Q: The target is an Lrp/AsnC family transcriptional regulator from a Candidatus Bathyarchaeota archaeon: MVRACILMKVIPIRLTKVLETLRGMSGVAKCYPVYGRFDIVCFVEAESNEDVARISAEINRIDGVRSTETLVEA

The starting binder is an antibody Fv: VH: EVQLQESGPSLVKPSQTLSLTCSVTGDSVIAYLNSWIRKFPGNKLEYMGYILQSGNKRYHPSLKSRISITRDTSKNQYYLQLNSVTTEDTATYYCARFTAAYWGQGTSVTVSS VL: DIVLTQSPATLSVTPGDSVSLSCRASQSGLENLHWYQQKSHESPRLLIKYIDTLASGIPSRFSGSGSGTDFTLSINSVETEDFGMYFCQQGLRFPYTFGGGTKLEIK

A model of the two together, with the target as the first chain:
Amino acid sequence: MVRACILMKVIPIRLTKVLETLRGMSGVAKCYPVYGRFDIVCFVEAESNEDVARISAEINRIDGVRSTETLVEA
Amino acid sequence: EVQLQESGPSLVKPSQTLSLTCSVTGDSVIAYLNSWIRKFPGNKLEYMGYILQSGNKRYHPSLKSRISITRDTSKNQYYLQLNSVTTEDTATYYCARFTAAYWGQGTSVTVSS
Amino acid sequence: DIVLTQSPATLSVTPGDSVSLSCRASQSGLENLHWYQQKSHESPRLLIKYIDTLASGIPSRFSGSGSGTDFTLSINSVETEDFGMYFCQQGLRFPYTFGGGTKLEIK
Repeated sequence: MVRACILMKVIPIRLTKVLETLRGMSGVAKCYPVYGRFDIVCFVEAESNEDVARISAEINRIDGVRSTETLVEA
Repeated sequence: EVQLQESGPSLVKPSQTLSLTCSVTGDSVIAYLNSWIRKFPGNKLEYMGYILQSGNKRYHPSLKSRISITRDTSKNQYYLQLNSVTTEDTATYYCARFTAAYWGQGTSVTVSS
Repeated sequence: DIVLTQSPATLSVTPGDSVSLSCRASQSGLENLHWYQQKSHESPRLLIKYIDTLASGIPSRFSGSGSGTDFTLSINSVETEDFGMYFCQQGLRFPYTFGGGTKLEIK
């Protein structure tokens, strides 16, 4: 079990739709809209670092996601 | 308001392919994660699979050799194809946007000779 | 697969009674646990998402609770429109799974 936090910037009008997509994805435990440098924080549970990378790649393909930054639990 | 509507045959013969269409109105088919769910006689629900905005798919392991979920963004539709059906595939089939809880009306499919 | 076990299979009550429906998961730590209602000849309707968050438009007599492996849907003062099937569902790890359902029926 690998835990990670994926921070993302999203197009504002797409925020709610991006959240709904994230919440339906396998491995996404929870996610919240946030204020600050990023727009959404997403907590992920995966089997490996490769799985975290795959989830991150899928998130970047969501319509309205502009960029992501992944923080893996030490 | 987002609406989903299933369409397709109500009767399919064993060994044939079941093909269903979900028509999406009120938003783009690529705005959400899109799913197929079926309910068997006896009230058992099965989450068959989903398609992401990227086009990547997840399928229930028991269906993986027979199922295909695809979409056509120009028609704002997504599709279920289930090959080599048997009477055990008799069910009500729903298209759904799962996390937001939008469900179609459901379409009853009987597999019978 | 995460197995969800619902009990009882059937619950017979009189309108006005308060009831609790049980869902037990084969794995602990599950936050992506949702509850649906399905009446005869209707599509499922989301009642509760993420254990305890009431879905939009759902009456406050419905509530969800639980932790670990044990989850509960509560209906405070059952109304006649509440009779039907109730399913729990997990949305954390694919394949997503549903419980076997609880039928809420009039006594």

Where do they meet?

A: The site runs from a target helix carrying Lys17, Glu20 and Arg23, through a loop around Ser26, into a strand at Ala29, with Glu45, Glu58 and Arg61 nearby. Binder residues are marked HC for heavy chain or LC for light chain, numbered sequentially along each; unmarked residues are the target's. All structures and binding effects here are predictions, not experimental findings.

Q: What comes of phenylalanine in place of HC Tyr32, glutamate in place of HC Gln53 and glycine in place of HC Ala100?

A: The tyrosine lies against Lys17 and Glu20, the glutamine hydrogen-bonds to Thr21, and the alanine touches Glu20. Predicted affinity falls below that of the starting design. No reliable pose emerges, and the three effects cannot be separated.

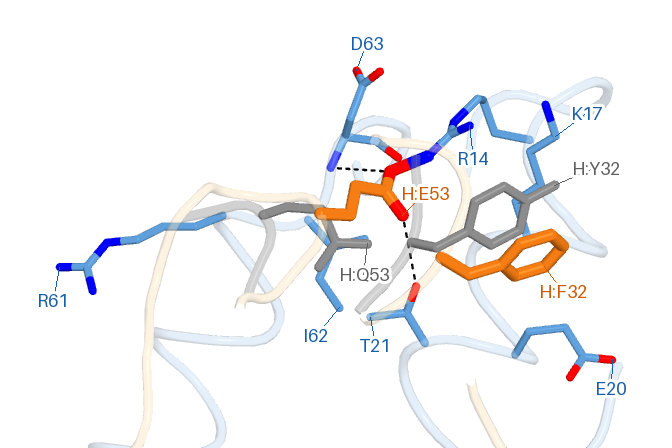
HC Gln53 to glutamate and HC Tyr32 to phenylalanine near Lys17, Glu20 and Thr21, with old side chains gray, new ones orange and target residues blue. Only one of the repeated predictions is pictured each time, with dashes for its possible hydrogen bonds; some don't hold up in repeat predictions, and the text doesn't count them.

Q: And tryptophan in place of LC Glu31?

A: The glutamate only grazes Ala29 and Lys30. The variant underperforms in silico. Its placement is uncertain, but an acid may suit Lys30 better than a bulky ring does.

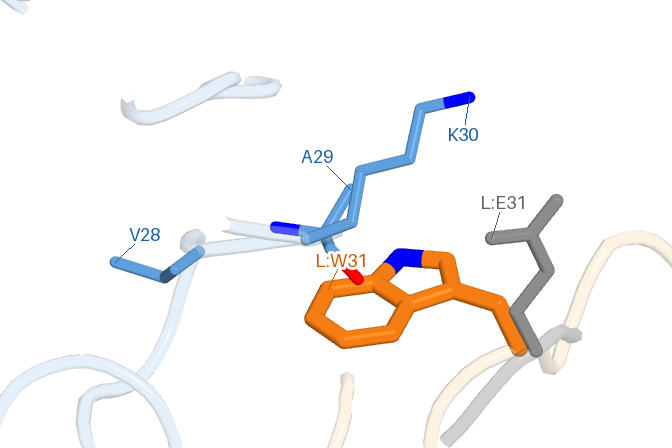
LC Glu31 to tryptophan, overlaid on the earlier pose beside Ala29 and Lys30.

Q: What about leucine in place of LC Arg93?

A: The arginine forms a salt bridge with Glu45. Predicted affinity is lower. There is no dependable pose, plausibly because leucine cannot supply the charge pairing.

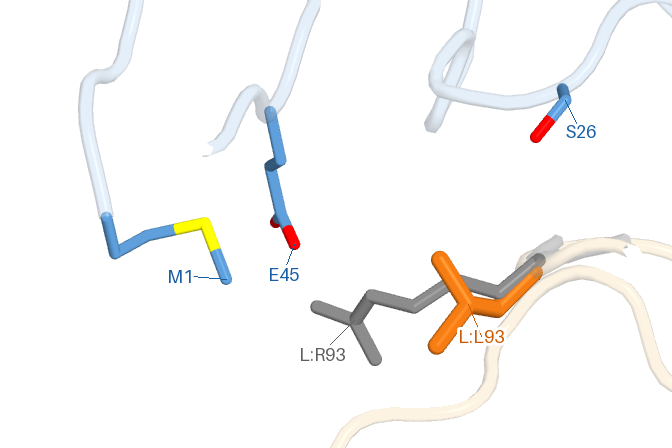
LC Arg93 to leucine, overlaid on the earlier pose near Glu45.

Q: And alanine in place of LC Arg93?

A: The same bridge to Glu45 is at stake, and this too is expected to be a weaker binder. It cannot be placed reliably either. Losses with both small and larger neutral side chains suggest that the charge matters.

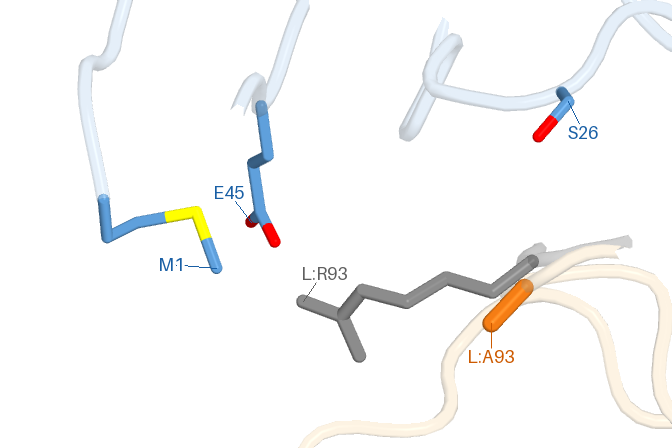
LC Arg93 to alanine, overlaid on the earlier pose near Ser26 and Glu45.

Q: How does phenylalanine in place of HC Leu33 fare?

A: The leucine rests on Gly24 and Met25. The modelled interface deteriorates, leaving no clear pose. A rigid ring may not fit so close to the helix end.

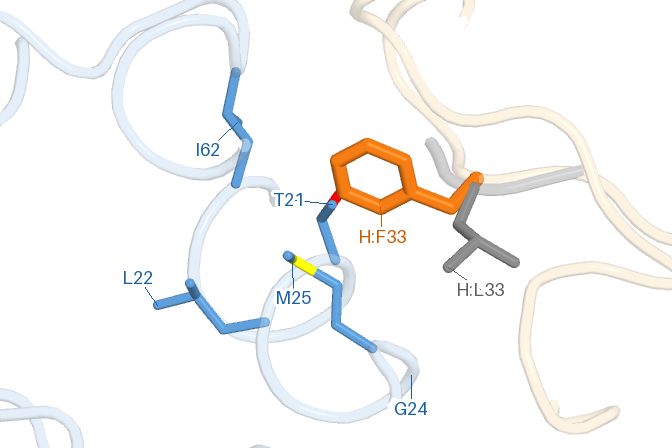
HC Leu33 to phenylalanine, overlaid on the earlier pose by Gly24 and Met25.

Q: What does arginine in place of LC Tyr96 do?

A: The tyrosine hydrogen-bonds to the backbone of Gly24 and Ser26. Predicted affinity is about the same, so the starting design remains the running best. Arginine bonds to the backbone of Arg23 and Gly24 instead, perhaps an even trade, while LC Phe94 loses its bond to Ser26 and LC Lys49 sits near the like-charged Arg23.

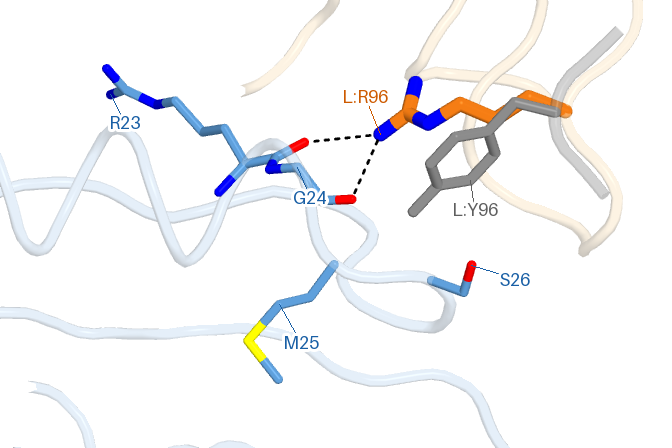
LC Tyr96 to arginine, with Arg23, Gly24 and Ser26.

Q: What about glycine in place of HC Tyr32?

A: That ring leans on Lys17 and Glu20, and without it predicted affinity falls. The pose is unresolved; glycine probably gives up the packing and may loosen the loop.

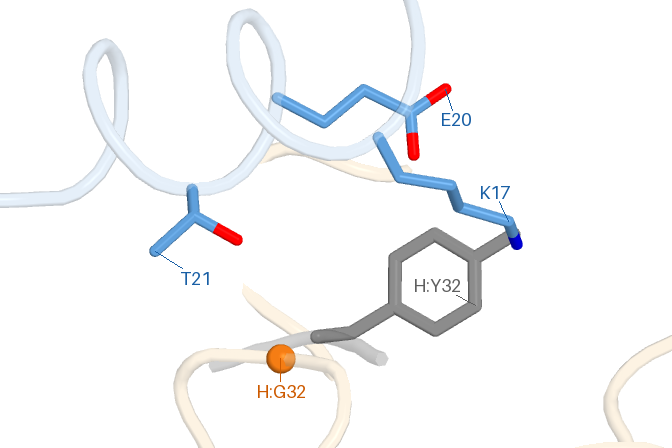
HC Tyr32 to glycine, with Lys17, Glu20 and Thr21.

Q: Suppose a round combines isoleucine in place of HC Tyr32, histidine in place of HC Asn56 and valine in place of LC Leu92?

A: The tyrosine covers Lys17 and Glu20, the asparagine hydrogen-bonds to Glu58, and the leucine touches Ala29 while bonding backbone to backbone with Gly27. The combination underperforms in silico. It yields no trustworthy pose, and no single mutation can be blamed.

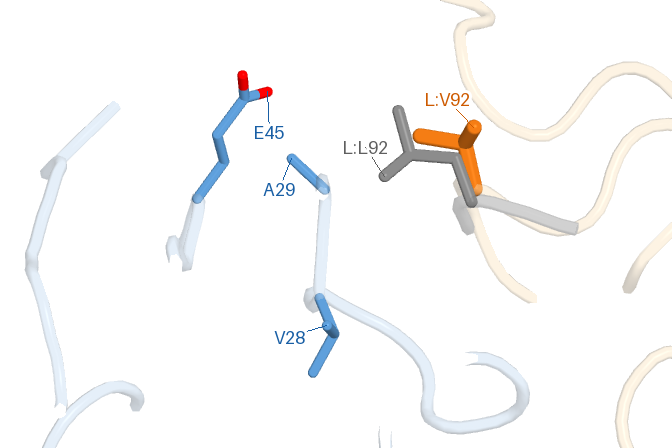
LC Leu92 to valine, overlaid on the earlier pose near Val28 and Ala29.

Q: And glutamine in place of LC Asn32?

A: The asparagine hydrogen-bonds to the Val28 backbone. Predicted affinity is lower. The new contacts are uncertain, but an extra methylene may carry the amide past its partner.

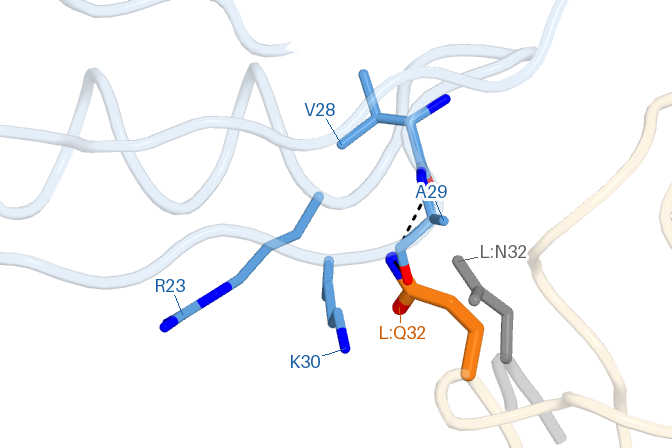
LC Asn32 to glutamine, with Arg23, Val28 and Ala29.

Q: What of asparagine in place of HC Tyr32, serine in place of HC Asn56 and phenylalanine in place of LC Leu92?

A: The originals meet Lys17 and Glu20, then Glu58, then Gly27 and Ala29, respectively. The modelled interface deteriorates, with no settled pose. Every variant lacking HC Tyr32 loses ground, although here the other mutations could be responsible.

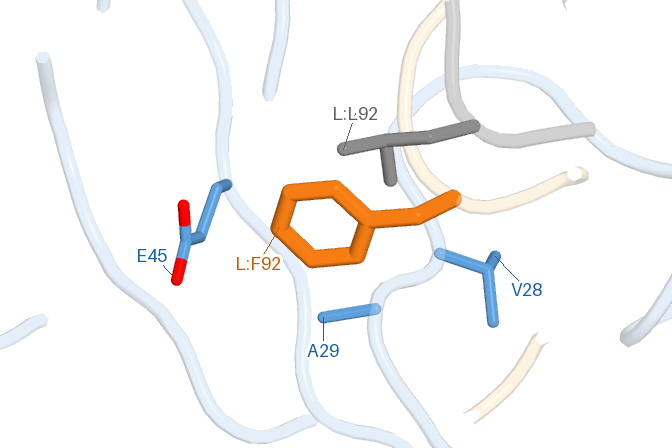
LC Leu92 to phenylalanine, with Val28, Ala29 and Glu45.

Q: How about threonine in place of HC Arg58?

A: The arginine just brushes Ser26. Predicted affinity rises, and this becomes the running best. Threonine makes no lasting target contact, so the contacts do not explain the gain.

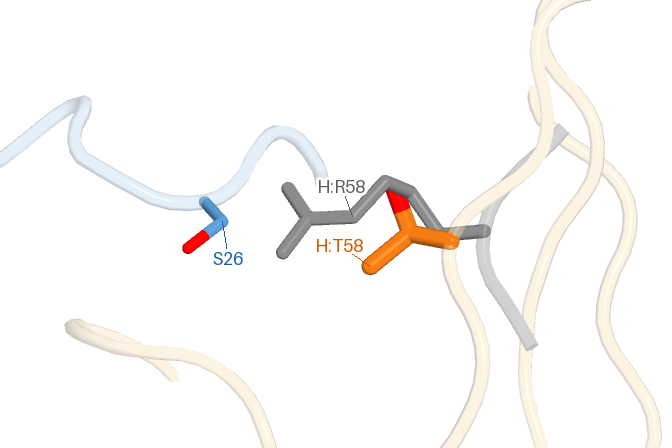
HC Arg58 to threonine, with Ser26.

Q: On that background, what does arginine in place of LC Tyr96 do?

A: Here the tyrosine bonds to the backbone of Gly24, Met25 and Ser26. The variant is expected to be a weaker binder than the running best, and its pose is unclear. The formerly neutral mutation may cost more because the tyrosine now has more contacts to lose.

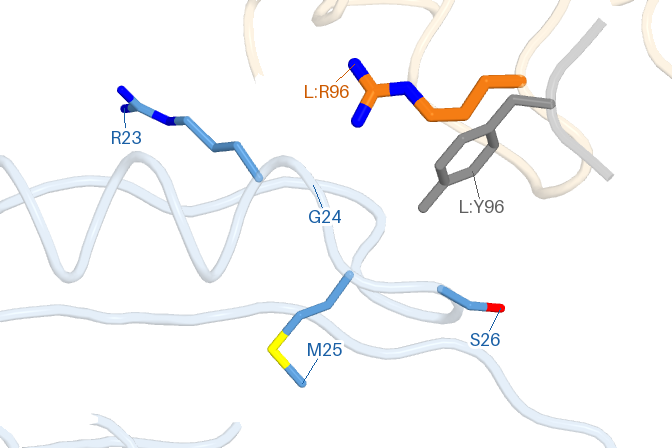
LC Tyr96 to arginine, with Gly24, Met25 and Ser26.

Q: And lysine in place of LC Asn32?

A: The asparagine now bonds to the backbone of both Val28 and Ala29. Predicted affinity falls, even though lysine reaches the backbone of Arg23, Met25 and Val28 and lies against Arg23 and Ala29. As with glutamine, length may be the problem, and burying a charge near Arg23 could add to it.

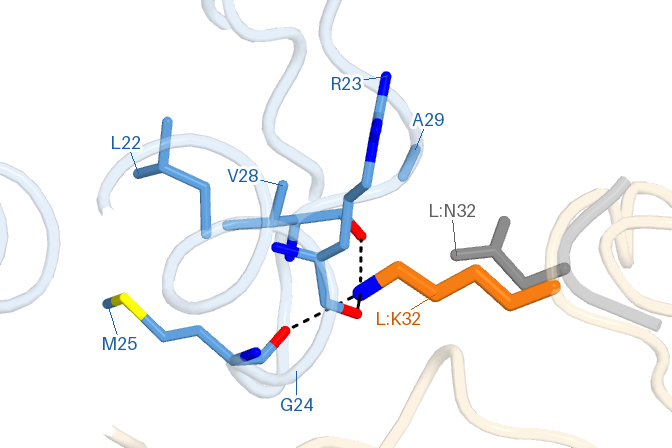
LC Asn32 to lysine, with Arg23, Met25, Val28 and Ala29.

Q: What follows from isoleucine in place of HC Phe98, glutamate in place of LC Thr53 and histidine in place of LC Tyr96?

A: The phenylalanine rests on Arg23 and Gly24, the threonine has no stable contact, and the tyrosine bonds to the backbone from Gly24 to Ser26. The trio outperforms the running best in silico and is carried forward. Histidine skims Gly24 and Ser26, while the other two make no persistent contact. Elsewhere, HC Leu52 gains packing with Met25 and HC Thr99 bonds to the Glu20 backbone, but HC Arg97 loses its salt bridge to Glu20 and LC Asn32 its bond to Ala29. The interface may be resettling, and no one mutation earns the credit.

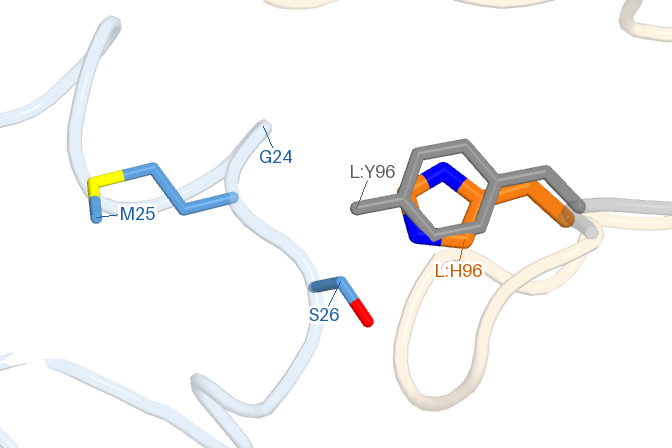
LC Tyr96 to histidine, with Gly24, Met25 and Ser26.

Q: What about tryptophan in place of LC Tyr50?

A: The tyrosine sits against Arg23. Predicted affinity is far higher, making this the running best. Tryptophan keeps that contact and extends over Ala29, Lys30 and Cys31. LC Asn32 gains a hydrogen bond to the Arg23 backbone, LC His34 also bonds to Arg23, and LC Lys49 pairs with Glu20, although LC Glu31 loses a salt bridge to Lys30. The broader ring probably spans helix and strand while holding Arg23 among its partners.

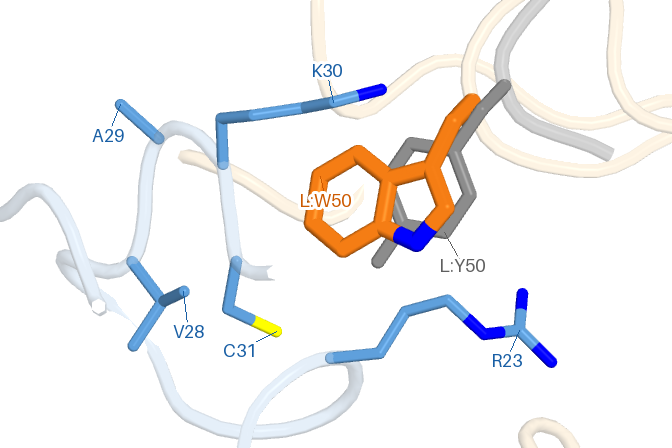
LC Tyr50 to tryptophan, with Arg23, Ala29, Lys30 and Cys31.

Q: And serine in place of LC Gly91?

A: The glycine lightly touches Arg23, Met25, Ser26 and Val28. The modelled interface deteriorates sharply. Serine itself makes only faint contacts, but Arg23 loses its hydrogen bonds with HC Thr99, LC Asn32 and LC His34, and lies near the positive LC Lys49. New links to Ala29 and Lys30 evidently do not compensate. Even a small side chain may crowd this spot.

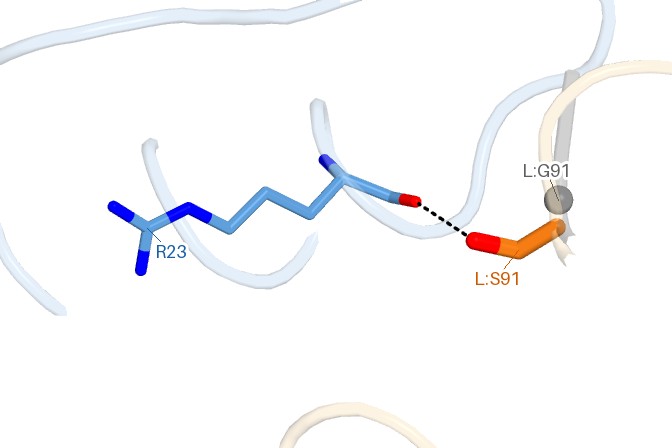
LC Gly91 to serine, with Arg23.

Q: How does arginine in place of LC His96 fare?

A: The histidine makes glancing contact from Gly24 to Ser26. Predicted affinity falls steeply. Arginine bonds to the Arg23 backbone and presses on Gly24, while LC Asn32 loses its bond to Arg23, LC Lys49 its bridge to Glu20, and LC Leu92 its packing with Gly27. Arginine helps on no background tried, and its cost seems to depend on what it displaces.

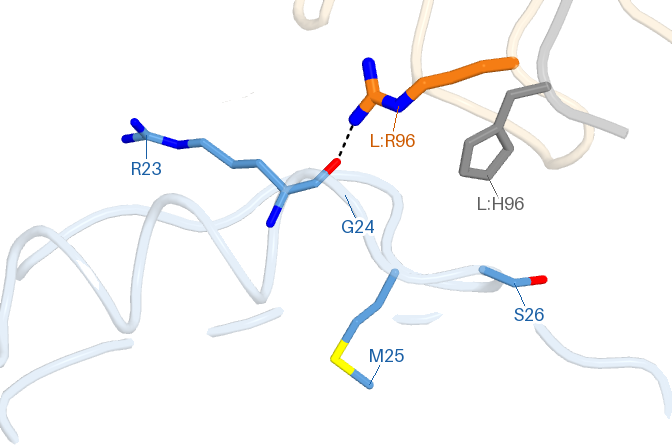
LC His96 to arginine, with Arg23, Gly24 and Ser26.

Q: Which design comes out best overall?

A: The one carrying HC Thr58, HC Ile98, LC Trp50, LC Glu53 and LC His96, which is expected to be a far stronger binder than the start: VH: EVQLQESGPSLVKPSQTLSLTCSVTGDSVIAYLNSWIRKFPGNKLEYMGYILQSGNKTYHPSLKSRISITRDTSKNQYYLQLNSVTTEDTATYYCARITAAYWGQGTSVTVSS VL: DIVLTQSPATLSVTPGDSVSLSCRASQSGLENLHWYQQKSHESPRLLIKWIDELASGIPSRFSGSGSGTDFTLSINSVETEDFGMYFCQQGLRFPHTFGGGTKLEIK

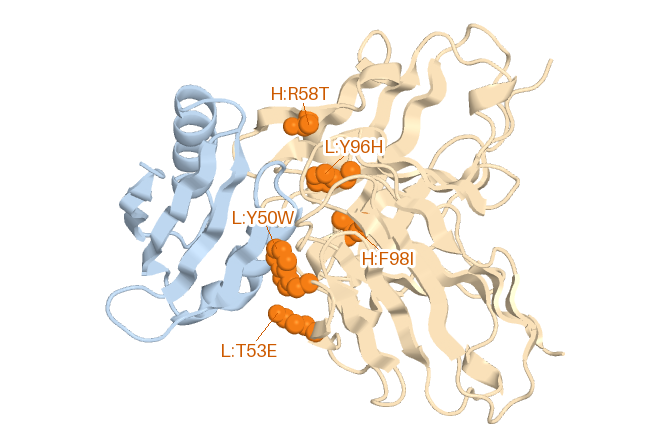
The final complex, with the target pale blue, the binder pale orange and side chains that differ from the start as orange spheres.

Q: What does this target want from a binder?

A: The predictions favor a broad aromatic at LC position 50, covering Arg23 and the neighboring strand, with HC Thr99, LC Asn32 and LC His34 hydrogen-bonding around Arg23. They favor keeping HC Tyr32 and HC Leu33 along the helix, and the positive LC Arg93 opposite Glu45. The best model also pairs HC Asp27 with Lys17, LC Lys49 with Glu20 and LC Glu53 with Lys30, and offers Glu58 the small polar HC Ser54 and HC Asn56, though none of these is tested alone.

They disfavor replacing LC Gly91 even with serine, lengthening LC Asn32, putting large rings in place of HC Leu33 or LC Glu31, and having arginine at LC position 96 or HC position 58.